Engineer: The target is a CARDB domain-containing protein: MALGLLAGPATNTAAAQSGPDLYAGIIDGPLWAPAGTPVHFETCVENQGDQGTGVFNIAWYVGGVRQGYGSHEGVPAKTRVCNGNSQFYWTAPNDPGGSRHIKWVVDEDNHVQESNEDNNSTSYSIEIY

The starting design is a 79-residue minibinder: MLSERVLREVRRLARGAESEEEAVRIFREVARRHGINPNDYIAISKGGEVRVLPRELARALQRRNWKALRDIEPIWRRR

In silico complex, binder last:
């Protein structure tokens, strides 16, 4: 019986692999800070995809202005990494009052070809008093 | 928790917002008009969506249960 020849190759499904999928974690930082004081933010990155990454860049923004830029070690598939590469130190402005928008971005330079970009940043607002 | 009336007003007014920051400003203004201290809440932006949470819930989510954030209906979405 020659009808079994169709059992062959799943070769083209490799093009359907999701690859890396970086997810920027929620920022762990204070909800308020006194004006003029140092503030520390930390978070994690999670690779929700089925392939690991190499090194990628991270950026931190305050009020839409980049104030931190660095690199993060590659993240294995299905792994969450929380370390010094996802931390940011910032001095709150001396001008009390109002909120400041704190944002971080993983893979800002799009070095990792995978994600739909929607998962690669997160932000929150801190109150300065 | 914010009332559904307040949330509905925020979503309606934020529909025209062009940024996450503008949506947050709209939330804070609406809250004040309703006698709500906006500083009892935090706005989190993720995936082009803004959600507002009580400060205590936001703290609980920050390190452990990121997926629960998706259960909170946003006040604004990027167009």
């Amino acid at each position: 019986m020659a009808l079994g020849l169709l059992a062959g190759p799943a070769t083209n499904t490799a093009a359907a692999q999701s690859g890396p999928d970086l997810y920027a974690g929620i920022i762990d930082g204070p909800l308020w800070a006194p004006a003029g004081t140092p503030v520390h933010f930390e978070t994690c990155v999670e690779n929700q995809g089925d392939q690991g990454t190499g090194v990628f860049n991270i950026a931190w923004y305050v009020g839409g202005v980049r104030q931190g830029y660095g690199s993060h070690e590659g993240v294995p598939a299905k792994t969450r990494v929380c370390n010094g590469n996802s931390q940011f130190y910032w001095t709150a402005p001396n001008d009390p009052g109002g909120s400041r928008h704190i944002k971080w971005v993983v893979d800002e330079d799009n070095h990792v070809q995978e994600s739909n970009e929607d998962n690669n940043s997160t932000s929150y607002s801190i109150e300065i008093y | 928790m914010l009332s559904e009336r307040v949330l509905r007003e925020v979503r309606r007014l934020a529909r025209g917002a062009e940024s996450e920051e503008e949506a947050v400003r709209i939330f804070r203004e609406v809250a004040r008009r309703h006698g709500i201290n906006p500083n009892d809440y935090i706005a989190i932006s993720k995936g082009g969506e803004v959600r507002v949470l009580p400060r205590e819930l936001a703290r609980a989510l920050q390190r452990r249960n990121w997926k629960a954030l998706r259960d909170i209906e946003p006040i604004w979405r990027r167009r």

Where do they meet?

Analyst: The structures and binding effects here all come from computation, not measurement. The binder's first strand pairs with target S123 through S45, and binder K46 hydrogen-bonds to the nearby target backbone. Binder Q62 and W66 cover a patch around target Y23 and I26, while binder R28 forms a salt bridge with target E127.

Engineer: Each step mutates the working design, the best so far. Binder Q62, in helix 3, touches target I26, I27 and D28 and hydrogen-bonds to the I27 backbone. Does Q62L make this a weaker binder in the prediction?

Analyst: No, predicted binding is about unchanged, so Q62 stays. The pose shifts, and leucine rests against target I26, T43 and C44. That packing may offset the lost hydrogen bond.

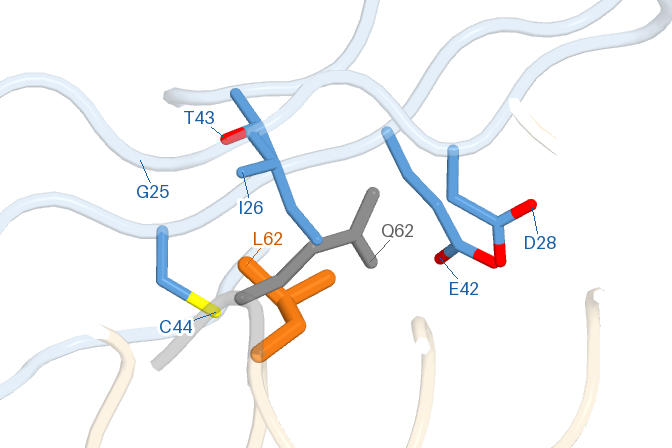
Q62L near target I26, T43 and C44, with the old binder laid onto the new pose, the old side chain gray, the new one orange and target residues blue. Each close-up shows one of several predicted models, with close polar atoms joined by dashes; some don't hold up in repeat predictions, and the text doesn't count them.

Engineer: Binder S45, in strand 1, hydrogen-bonds to target T122 and S123. Does the S45E variant enhance predicted binding?

Analyst: Yes, it does, and S45E joins the working design. Glutamate keeps those bonds. Elsewhere, binder R55 bonds to the target G29 backbone, and binder R59 replaces R63 in a salt bridge with target D28. The gain may come from these wider adjustments.

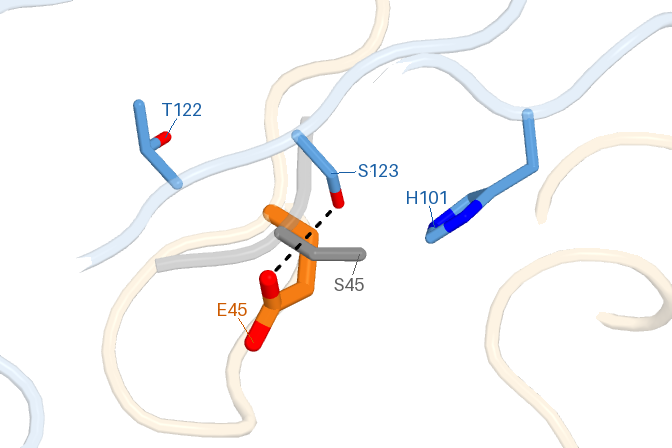
S45E beside target H101, T122 and S123.

Engineer: Binder Q62 now touches target G25 and hydrogen-bonds to target I26, T43 and R80. Is modelled binding gained or reduced with Q62S?

Analyst: Reduced, and no reliable pose emerges. Serine is probably too short to fill a space that glutamine or leucine can occupy.

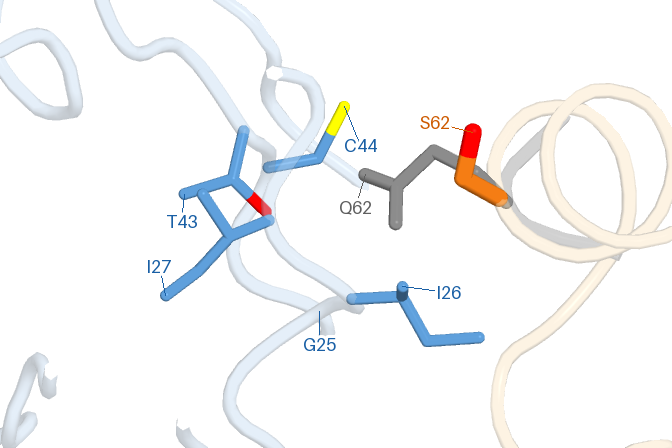
Q62S laid onto the earlier pose, near target G25, I26 and T43.

Engineer: Binder K46, in strand 1, lies against target Y23 and bonds to the backbone of target A24, N119 and S121. Is K46Y expected to make a weaker binder?

Analyst: Yes, weaker. Tyrosine only touches target N119. It likely cannot replace lysine's charged tip, which can donate hydrogen bonds to several backbone carbonyls at once.

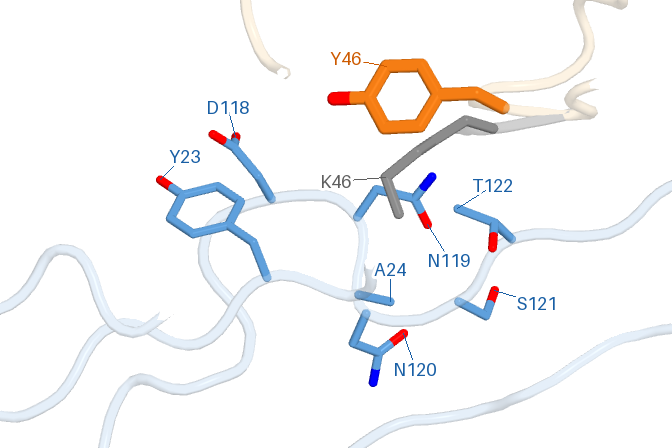
K46Y among target Y23, A24, N119 and S121.

Engineer: Binder W66, in helix 4, covers target Y23, G25, C44, E46 and R80. Does W66F enhance computed binding?

Analyst: No, it reduces it, and the binder's placement becomes uncertain. The smaller, equally rigid ring may lose tryptophan's coverage without adapting to the surface.

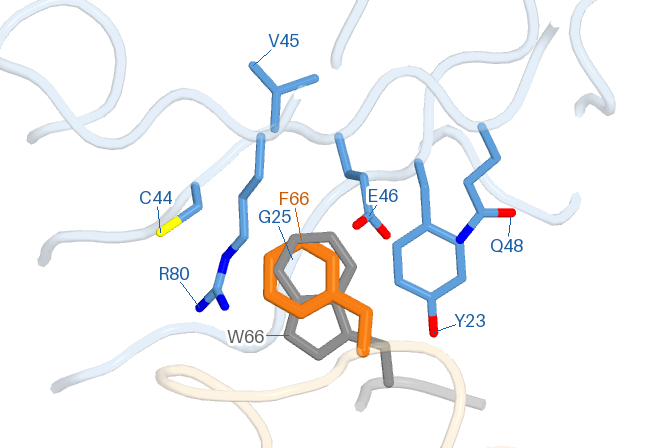
W66F near target Y23, G25, C44, E46 and R80.

Engineer: Binder E20, in helix 2, touches and hydrogen-bonds to target H101. Is predicted binding gained or reduced with E20P?

Analyst: Reduced, with no dependable pose. Proline cannot make that side-chain bond and may also disturb the helix.

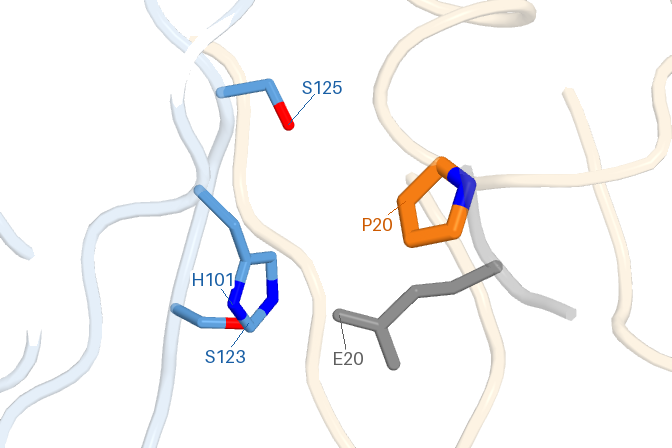
E20P near target H101, S123 and S125.

Engineer: Binder R28, also in helix 2, has that salt bridge to target E127. Does R28W weaken the binder in the model?

Analyst: No, modelled binding is about the same, and R28 stays. Tryptophan still touches target E127 without the charge pairing. New contacts, including binder P38 against target W32, may compensate.

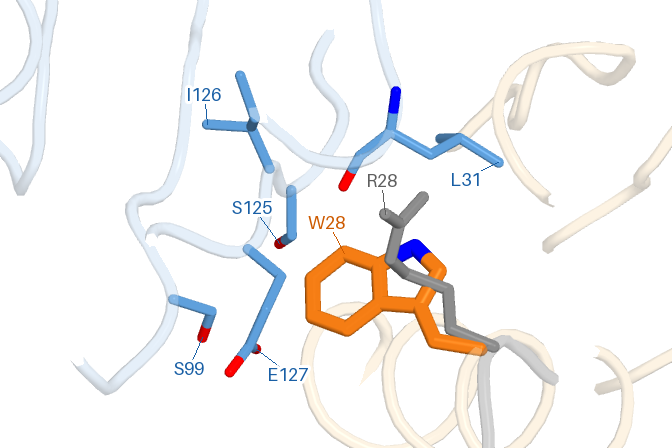
R28W near target L31, S125 and E127, with the old binder laid onto the new pose.

Engineer: Binder A43, in strand 1, only grazes target S123, Y124 and S125. Does A43K enhance predicted binding?

Analyst: No, it reduces it sharply, leaving no credible pose. A long, charged side chain probably has no room beside the paired strands.

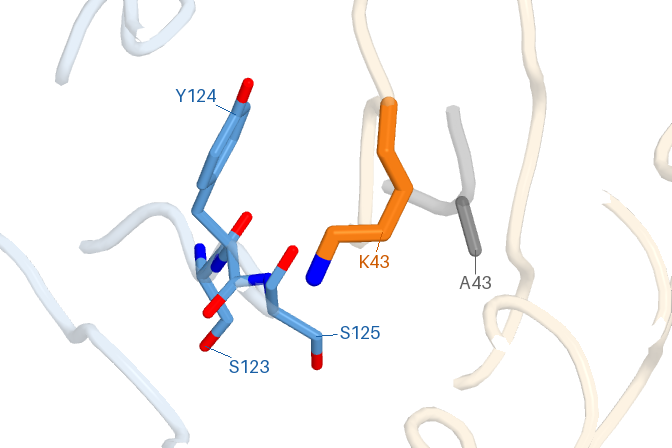
A43K beside target S123, Y124 and S125.

Engineer: Binder R64, in helix 3, makes only slight contact with target R80. Is computed binding gained or reduced with R64N?

Analyst: Reduced, and the complex is poorly defined. So slight a contact doesn't explain the loss.

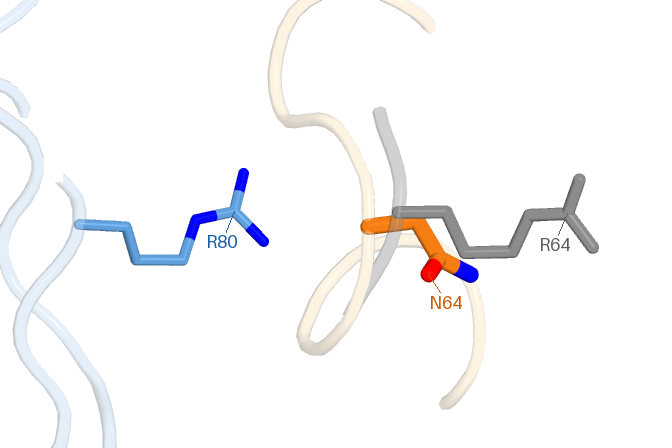
R64N laid onto the earlier pose, near target R80.

Engineer: Binder L69, in helix 4, just brushes target I26. Is L69I predicted to make a weaker binder?

Analyst: No, a stronger one, so the working design now carries S45E and L69I. Isoleucine settles against target I26, perhaps because its branch sits closer to the backbone. Binder F27 also gains contact with target L31, while binder E20 and E21 leave target H101.

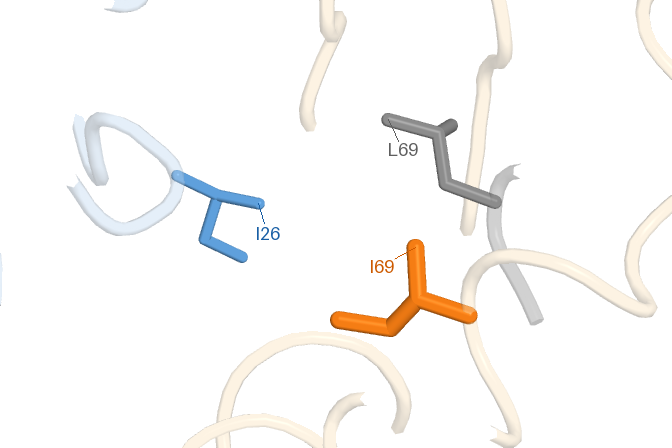
L69I beside target I26.

Engineer: Binder N39, in a loop, now touches target P30 and W32 and bonds to the backbone of target L31 and W32. Does N39D enhance modelled binding?

Analyst: No, it reduces it greatly. Aspartate still touches target W32, but the backbone bonds disappear. The likely cause is that asparagine's amide can donate hydrogen bonds, whereas a carboxylate cannot.

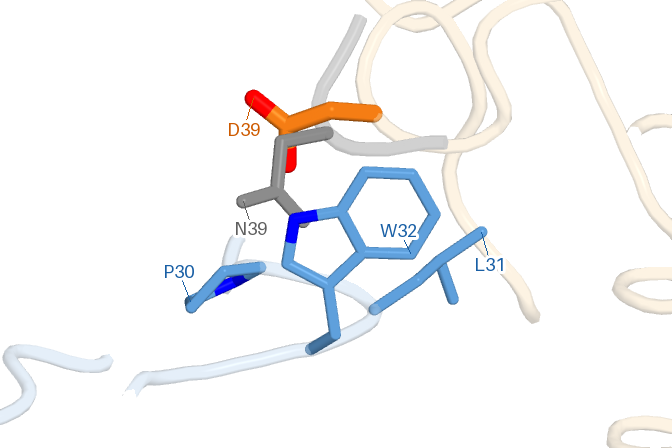
N39D beside target P30, L31 and W32.

Engineer: Binder A43 now lightly touches target L31, S123 and Y124. Is predicted binding gained or reduced with A43I?

Analyst: Greatly reduced, without a trustworthy pose. Isoleucine is uncharged, so bulk seems to be the problem it shares with lysine.

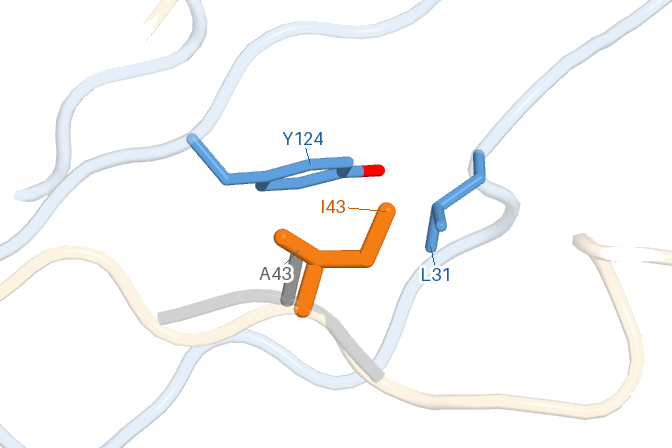
A43I laid onto the earlier pose, near target L31 and Y124.

Engineer: At that same alanine, does A43W make a weaker binder in the prediction?

Analyst: Yes, far weaker, and again no clear pose forms. The large ring probably crowds the target strand. Light contact need not mean spare room.

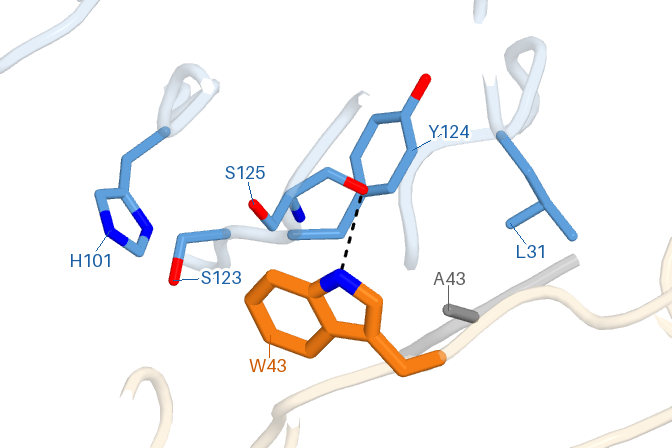
A43W near target L31, S123 and Y124.

Engineer: Binder N65, in the loop before helix 4, scarcely reaches target R80. Does N65G enhance computed binding?

Analyst: No, it reduces it severely, and the pose is unresolved. The contacts don't account for this, though glycine may loosen the turn that positions helix 4.

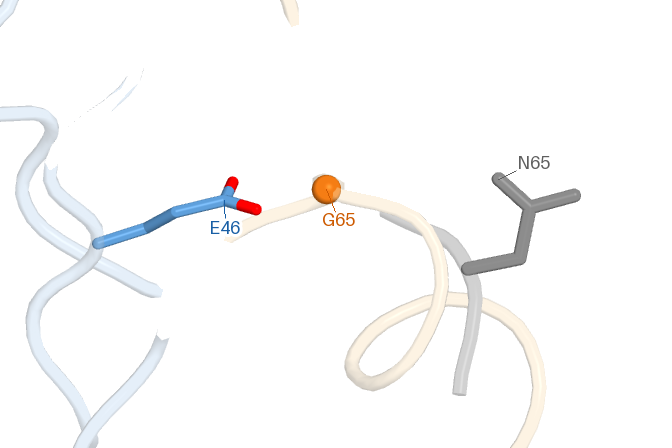
N65G laid onto the earlier pose, near target E46.

Engineer: Binder W66 now spans target Y23 to G25, C44 to E46, and R80. Is modelled binding gained or reduced with W66D?

Analyst: Reduced. Aspartate touches target Y23 and G25, hydrogen-bonds to target Y23 and I26, and forms a salt bridge with target R80. These polar contacts apparently don't repay the loss of nonpolar surface.

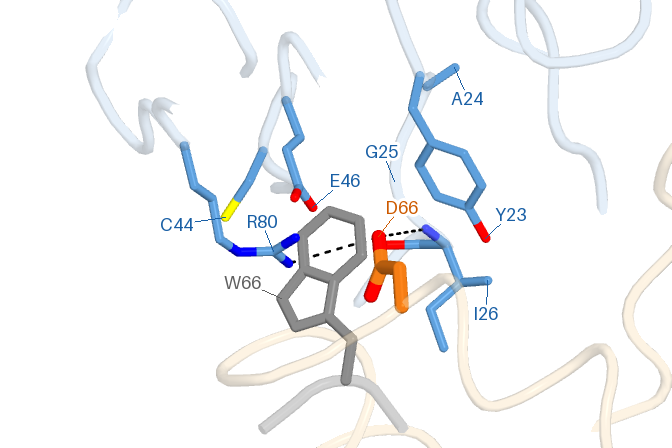
W66D among target Y23, G25, I26 and R80.

Engineer: Binder P38, in a loop, rests on target L31 and W32. Is P38I expected to weaken the binder?

Analyst: Yes, by a wide margin. Isoleucine touches the same residues, so the contacts offer little explanation. Proline's rigidity may hold the loop in shape for binder N39.

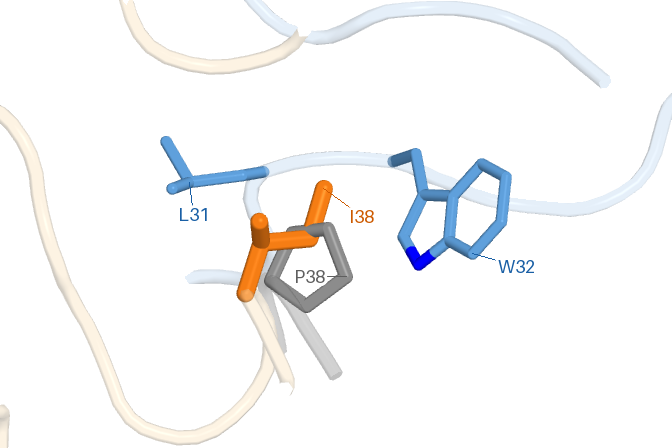
P38I beside target L31 and W32.

Engineer: Binder E45 pairs with target S123, touches target Y124 and hydrogen-bonds to target S125. Does E45T enhance predicted binding?

Analyst: No, it reduces it. Threonine keeps the strand pairing but loses target Y124 and S125. Like the original serine, it probably lacks glutamate's reach.

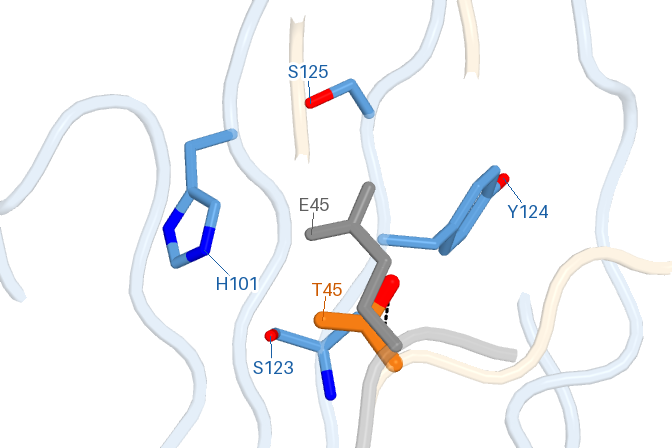
E45T near target H101, S123, Y124 and S125.

Engineer: Binder W66 still covers the patch from target Y23 across to R80. Is computed binding gained or reduced with W66L?

Analyst: Gained, by a large margin, and the mutation enters the working design. Leucine touches target Y23, I26 and E46, while binder E45 adds a hydrogen bond to target S123 and binder K46 adds bonds to target N119 and T122. A compact, branched nonpolar group may fit better than either aromatic ring or aspartate, letting the binder's strand settle.

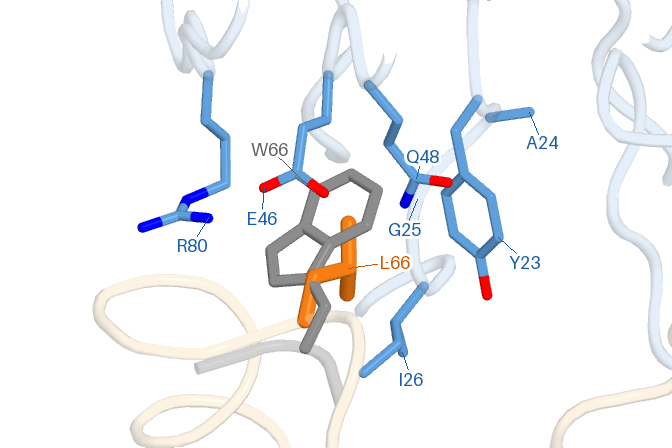
W66L among target Y23, I26 and E46.

Engineer: Which design comes out best overall?

Analyst: The one with S45E, W66L and L69I, which has a confidently modelled interface and is predicted to bind far better than the start: MLSERVLREVRRLARGAESEEEAVRIFREVARRHGINPNDYIAIEKGGEVRVLPRELARALQRRNLKAIRDIEPIWRRR

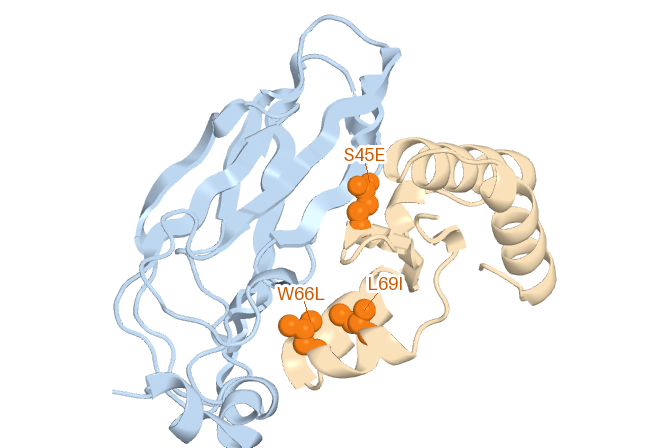
The whole final complex, with the target pale blue, the binder pale orange and the S45E, W66L and L69I side chains as orange spheres.

Engineer: What does this target want from a binder?

Analyst: Around target Y23 and I26, the predictions favor branched nonpolar side chains, with leucine at binder position 66 and isoleucine at 69. Binder position 62 accepts glutamine or leucine. Along the target strand from S121 to S125, they favor backbone pairing, a small alanine at binder 43, a long glutamate at 45 and a lysine at 46 that reaches backbone carbonyls. Against target L31 and W32, they favor binder P38 and the hydrogen-bond donor N39. The salt bridge from binder R28 appears replaceable.

In the binder, the largest predicted losses come from bulk at 43, aspartate at 39, isoleucine at 38 and glycine at 65. The predictions also argue against short side chains at 45 or 62, tyrosine at 46, phenylalanine or aspartate at 66, proline at 20 and asparagine at 64.